Q: The target is a MarR family HTH transcriptional regulator from Bacillota: MNKEKEQQLNEALVLFSFAYKTFTEEPDLIIKKYGIQRIHHRILFFVARFPGLSVNELLKLLEISKQALHKPMHILINKGLIFSKESDYDRRIKEIFLTNEGERLEKEISNIQREHLLSIFSQFHNGDEKSWLEIMRQLSLKRLGYAAWNKKK

The starting minibinder is: SDEAEREMARRQFEFMLEIMIEGLAELKKKIEKLEKKGIENMTKEEREEYIENLKNYPELGEDLVKFIKENQ

A: All structures and binding effects here are computed estimates that await experimental confirmation.

Q: Is the binder variant Met8Phe, Leu54Lys, Asp63Tyr positive, negative or null for affinity?

A: Strongly positive, by prediction, so all three mutations carry forward. Asp63 has a salt bridge to target Lys71 and a hydrogen bond to target His70. Tyr63 instead lies against both and hydrogen-bonds to target His74. Phe8 rests on target Phe83, which Met8 only grazes, and binder Glu26 gains a hydrogen bond to the backbone of target Gln67. Position 54 makes no lasting contact. The broad aromatic rings plausibly help, though neither is tested alone.

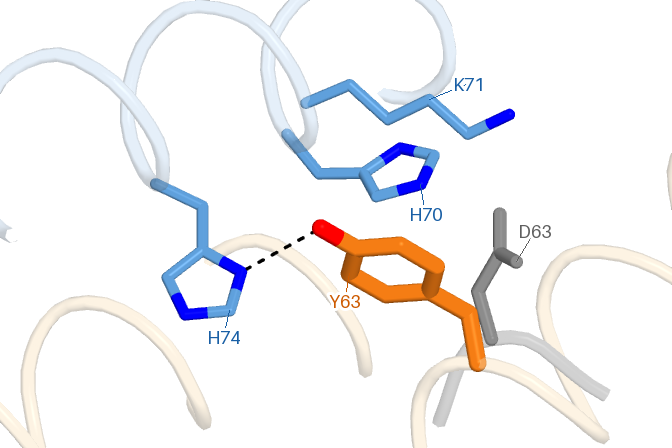
Asp63Tyr, with the old side chain gray, the new one orange, and target His70, Lys71 and His74 blue. Throughout, dashed lines are the polar contacts of just the one model drawn; a bond that most other predictions lack is treated as absent in the text.

Q: What is expected of Gln12Ser, Glu18Trp and Glu26Ser, relative to the best design so far?

A: Binding is likely much impaired, and no reliable complex emerges. Serine may be too short to replace Gln12's hydrogen bonds to target Ser84, or Glu26's to the backbone of target Lys66 and Gln67. Tryptophan cannot keep Glu18's salt bridge to target Lys94.

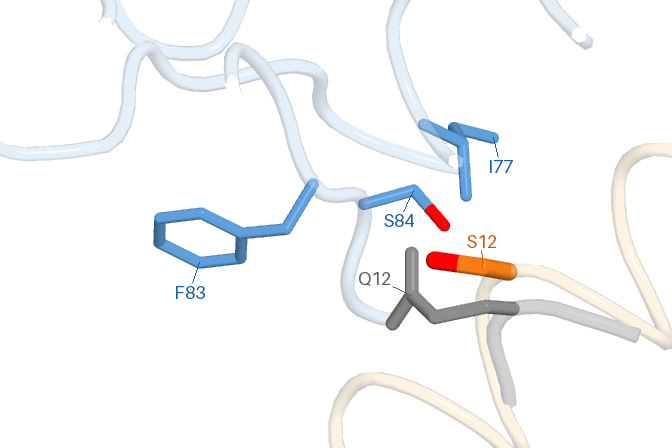
Gln12Ser, overlaid on the earlier pose, with target Ile77, Phe83 and Ser84.

Q: Do Phe8Met, Ile19Trp and Leu60Asn improve binding?

A: No, a large regression is predicted, with the binder's placement uncertain. Ile19 fits against target Val55, His70 and Met73, where tryptophan may be too bulky. Asparagine makes Leu60's contact with target Gln67 and His70 polar, and position 8 loses its ring.

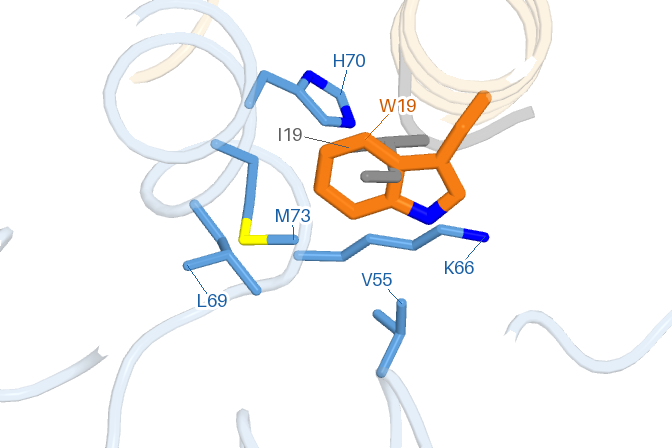
Ile19Trp with target Val55, His70 and Met73.

Q: Might Gln12His, Met16Asn, Glu18Trp and Asn56Leu make binding poorer?

A: Yes, far poorer binding is expected, without a dependable pose. Met16 spans target His70, Met73, His74 and Ile77, a patch that short, polar asparagine probably cannot fill. The bridge to target Lys94 also goes, and contacts with target Ser84 and Gln67 may suffer.

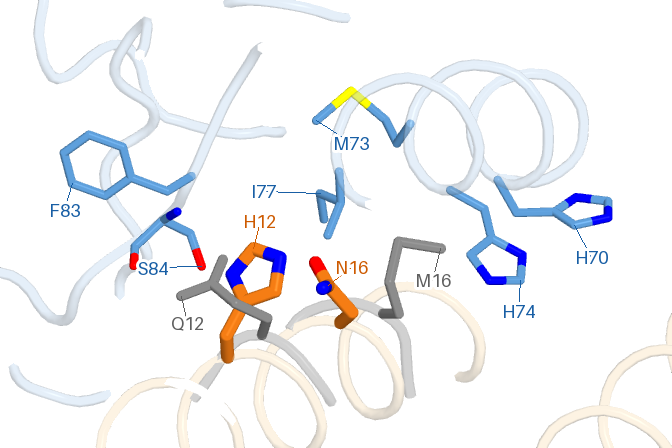
Met16Asn and Gln12His on the earlier pose, with target Met73, His74, Ile77 and Ser84.

Q: How do Phe8Arg, Ile21Phe and Lys28Glu change binding?

A: They sharply erode predicted binding and leave the pose unresolved. Of the original residues, only Phe8 steadily touches the target, so losing its packing against target Phe83 is a plausible cause. Indirect effects from the other two remain possible.

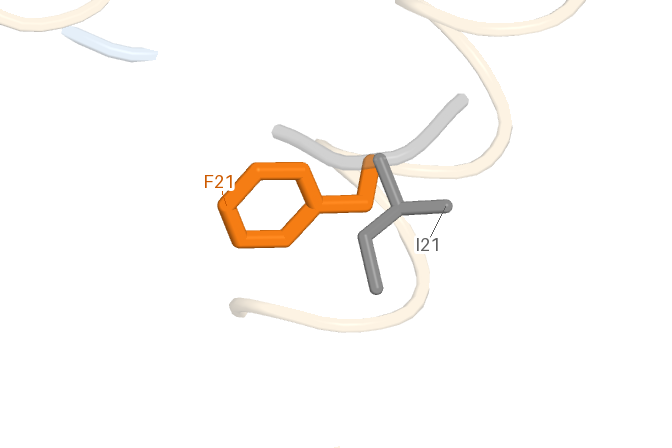
Ile21Phe on the earlier pose, with no target residue near enough to draw.

Q: Are Ser1Pro, Asp2Ser, Arg11Gln and Glu45Ala favourable?

A: Yes, highly favourable in the predictions, and this variant becomes the best design so far. Arg11 only brushes target Ser84 and Lys85, whereas Gln11 sits against target Glu86 and hydrogen-bonds to its backbone, a good role for an amide. Binder Gln12 loses one hydrogen bond to target Ser84 but keeps the backbone one. The other three positions make no lasting contact, yet may share the credit.

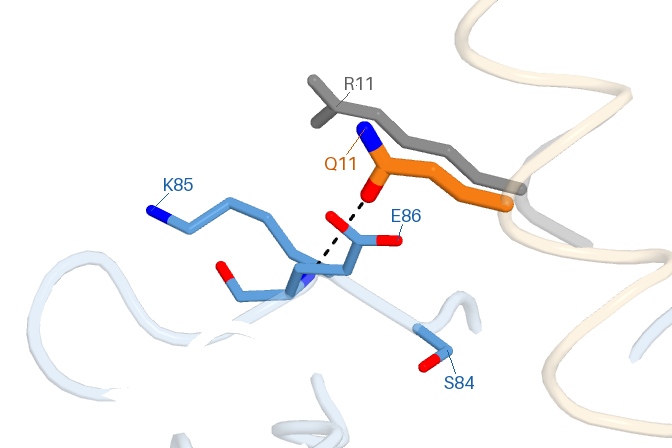
Arg11Gln with target Ser84, Lys85 and Glu86.

Q: How do Glu14Asp, Phe15Val, Glu18Gln and Tyr63Asp rate for affinity?

A: Strongly negative, most likely, with no trustworthy structure. Phe15 nestles among target Val55, Met73, Ile77 and Ile96, a hydrophobic hollow that valine probably underfills. The variant also gives up Tyr63's ring and Glu18's charge, while position 14 stays negative near target Glu86.

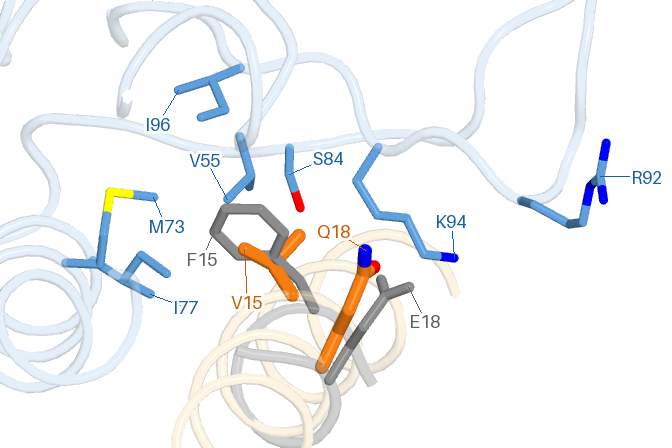
Phe15Val and Glu18Gln with target Val55, Met73, Ile77, Lys94 and Ile96.

Q: How should Phe8Arg, Ile19Phe, Ile39Ala and Tyr63Asp compare with the best design so far?

A: Likely far worse, and the binding mode is unclear. The rings facing target Phe83 and His74 both disappear, and phenylalanine may crowd the space that Ile19 occupies. Binder Ile39 lies in a loop with no regular target contact.

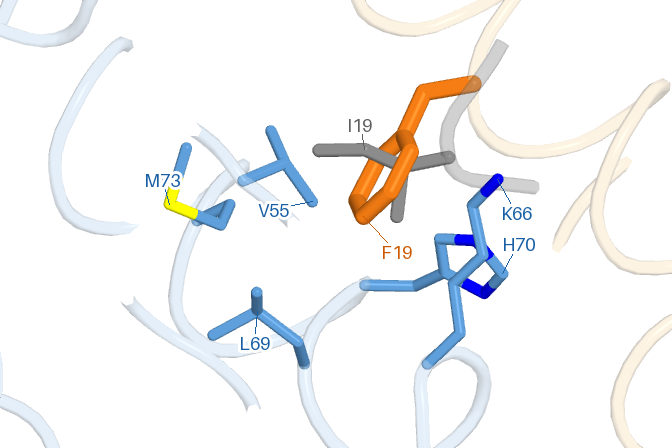
Ile19Phe with target Val55, Leu69, His70 and Met73.

Q: Is the variant Gln11Glu, Glu18Gln, Glu35Asp, Glu52Gln an improvement?

A: No, modelled binding falls steeply, with no settled pose. Glu11 would put another negative charge beside target Glu86, already near binder Glu7 and Glu14, while Gln18 cannot form a salt bridge with target Lys94. Positions 35 and 52 have no steady contacts to lose.

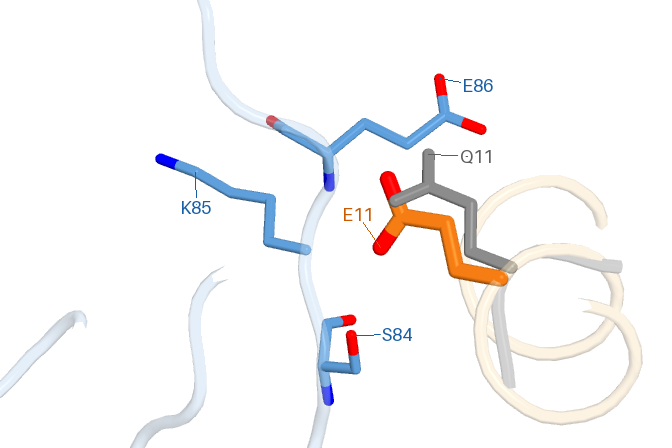
Gln11Glu on the earlier pose, with target Ser84, Lys85 and Glu86.

Q: Would Met20Ser, Gly23His, Glu26Gln and Tyr63Thr be expected to weaken binding?

A: Yes, much weaker binding is expected, and the complex is poorly defined. Smaller side chains probably sacrifice Met20's packing against target His70 and Tyr63's reach across target His70, Lys71 and His74. The other two mutations may disturb the fit around target Lys66 and Gln67.

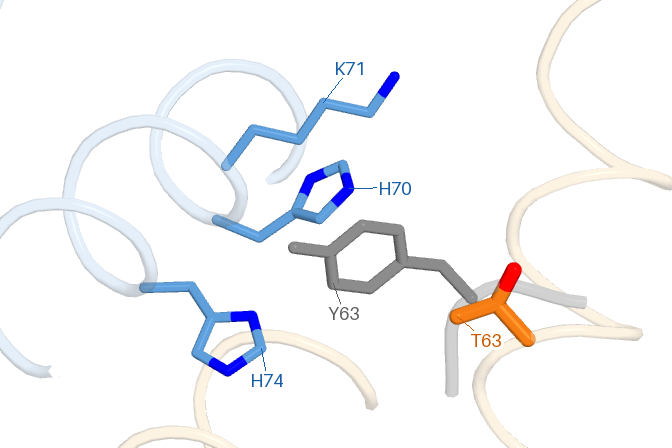
Tyr63Thr on the earlier pose, with target His70, Lys71 and His74.

Q: What do Arg10His, Phe15Tyr, Glu18Tyr and Glu26Gln do to binding?

A: They erode it severely in the predictions, leaving no convincing pose. Two salt bridges presumably go, from Arg10 to target Glu86 and from Glu18 to target Lys94. Tyr15 may also push a hydroxyl into Phe15's largely nonpolar surroundings.

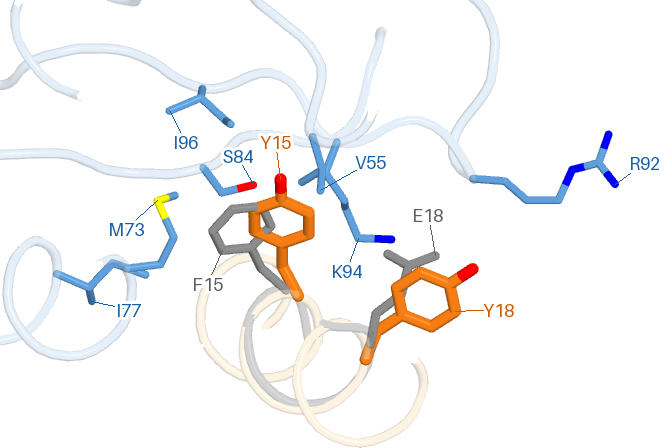
Phe15Tyr and Glu18Tyr on the earlier pose, with target Val55, Met73, Lys94 and Ile96.

Q: Is combining Phe15Leu, Glu18Gln, Lys55Glu and Tyr63Asp favourable?

A: No, it is predicted to be very unfavourable, with the binder's position in doubt. Leucine is hydrophobic but lacks Phe15's broad face. Since Glu18's salt bridge and Tyr63's ring go too, its share of the harm is unknown.

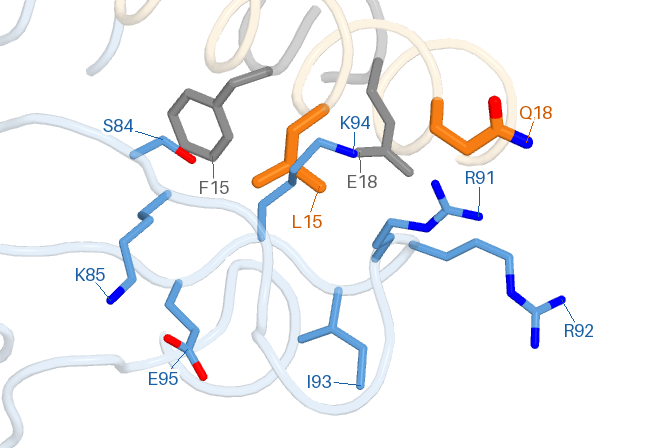
Phe15Leu and Glu18Gln on the earlier pose, with target Ser84, Arg92 and Lys94.

Q: Positive, negative or null for Phe8Leu, Gln12Arg, Glu22Asp and Leu27Met?

A: Very negative, most likely, and the new contacts cannot be established. Phe8 and Gln12 both lean on target Phe83, where leucine offers less surface and arginine may not fit. Asp22 keeps Glu22's charge but may fall short of target Lys66, and Met27 may alter packing against target Gln67.

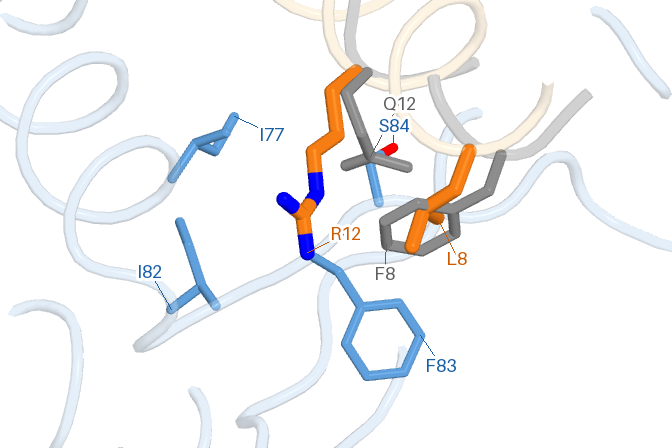
Gln12Arg and Phe8Leu on the earlier pose, with target Ile77, Phe83 and Ser84.

Q: What is the expected outcome of Glu18Gln, Ile21Thr and Asn53Ala?

A: Binding is likely much impaired against the best design so far. Gln18 still touches target Lys94 and hydrogen-bonds to the backbone of target Arg92, but the salt bridge is gone. Binder Gln11 also lets go of target Glu86, and binder Glu26 of target Ser65. New contacts with target Ser84, Lys66 and Gln67 apparently do not compensate. This suggests the charge at 18 matters, although positions 21 and 53 could act indirectly.

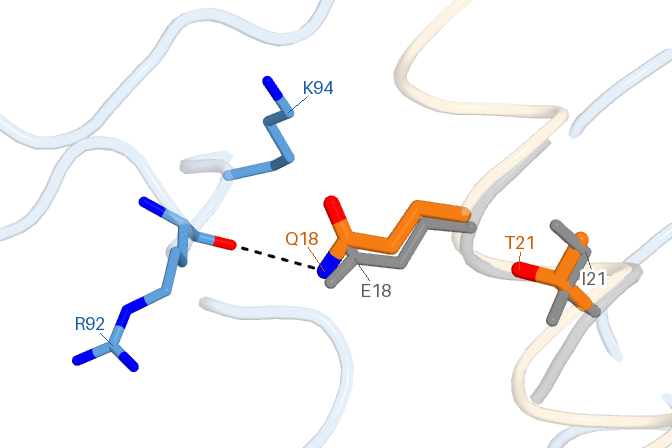
Glu18Gln and Ile21Thr with target Arg92 and Lys94.

Q: Do Arg10Phe, Glu22Asp, Leu60Asn and Tyr63His represent an improvement?

A: No, they give a large predicted regression and no reliable arrangement. Phe10 cannot pair with the charge of target Glu86, and Asp22 has less reach toward target Lys66. Asn60 and His63 probably cover the area around target His70 less well than leucine and tyrosine.

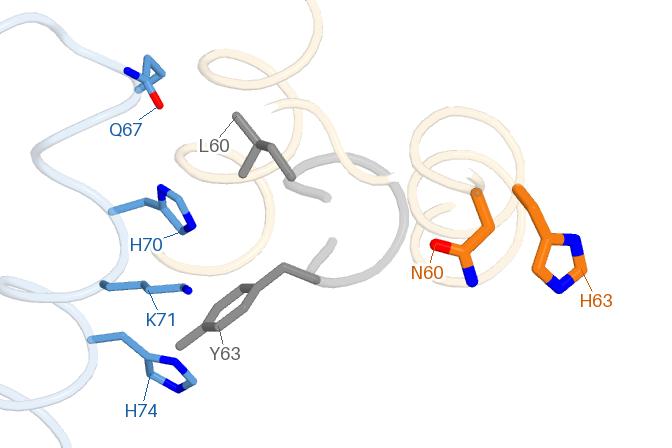
Tyr63His and Leu60Asn on the earlier pose, with target Gln67, His70, Lys71 and His74.

Q: Might the variant Met16His, Ile19Glu, Glu26His, Lys30Asp bind more poorly?

A: Yes, it is expected to bind far more poorly, with no clear docking. Met16 and Ile19 both press against target His70 and Met73, so polar or charged replacements would probably be costly to bury. His26 may also lose Glu26's hydrogen bonds to the target backbone.

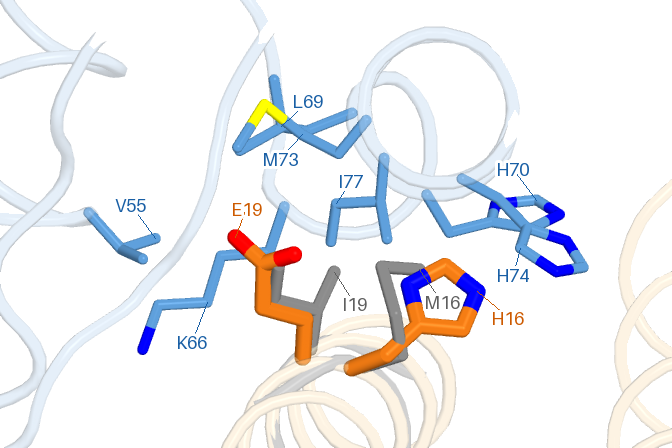
Ile19Glu and Met16His on the earlier pose, with target Val55, His70, Met73 and Ile77.

Q: How do Gln11His, Gln12His, Asn56Ser and Phe67Leu affect binding?

A: They greatly reduce computed binding, and the geometry is uncertain. Stiffer histidines may miss the glutamines' hydrogen bonds to the backbone of target Glu86 and Ser84. Leucine also removes Phe67's ring from beside target His74.

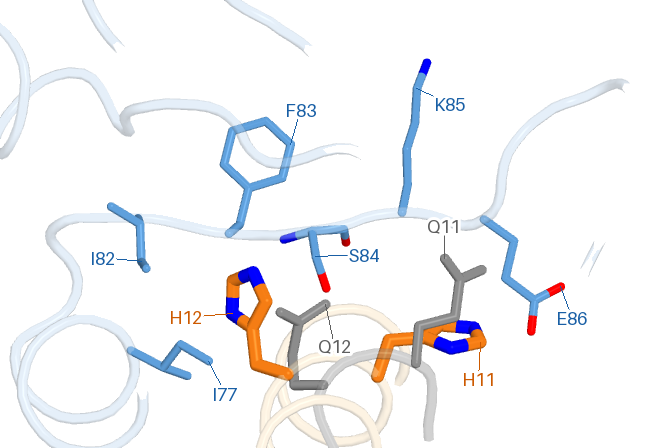
Gln12His and Gln11His with target Phe83, Ser84 and Glu86.

Q: Which design is best overall?

A: The one carrying Ser1Pro, Asp2Ser, Met8Phe, Arg11Gln, Glu45Ala, Leu54Lys and Asp63Tyr, predicted to bind far better than the start: PSEAEREFARQQFEFMLEIMIEGLAELKKKIEKLEKKGIENMTKAEREEYIENKKNYPELGEYLVKFIKENQ

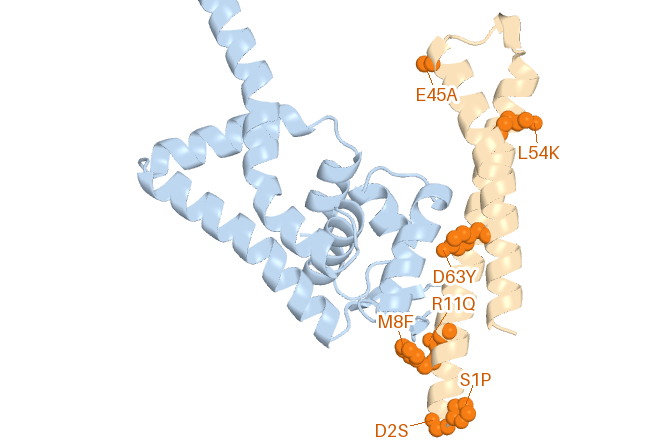
The final complex, with the target pale blue, the binder pale orange and the mutated side chains as orange spheres.

Q: What does this target want from a binder?

A: The predictions favour a hydrophobic centre on the binder's first helix, with Phe15, Met16 and Ile19 covering target Val55, Met73 and Ile77, and aromatic Phe8 on target Phe83. From the second helix, they favour Leu60, Tyr63 and Phe67 over target His70 and His74.

Around these, binder Gln11, Gln12 and Glu26 supply hydrogen bonds to the target backbone, while binder Arg10, Glu18 and Glu22 pair with target Glu86, Lys94 and Lys66, respectively.

Because the mutations come in groups, each preference is an inference. The predictions argue against resizing the central side chains or making them polar, removing the aromatic rings, breaking the salt bridges at 10 and 18, or adding negative charge near target Glu86.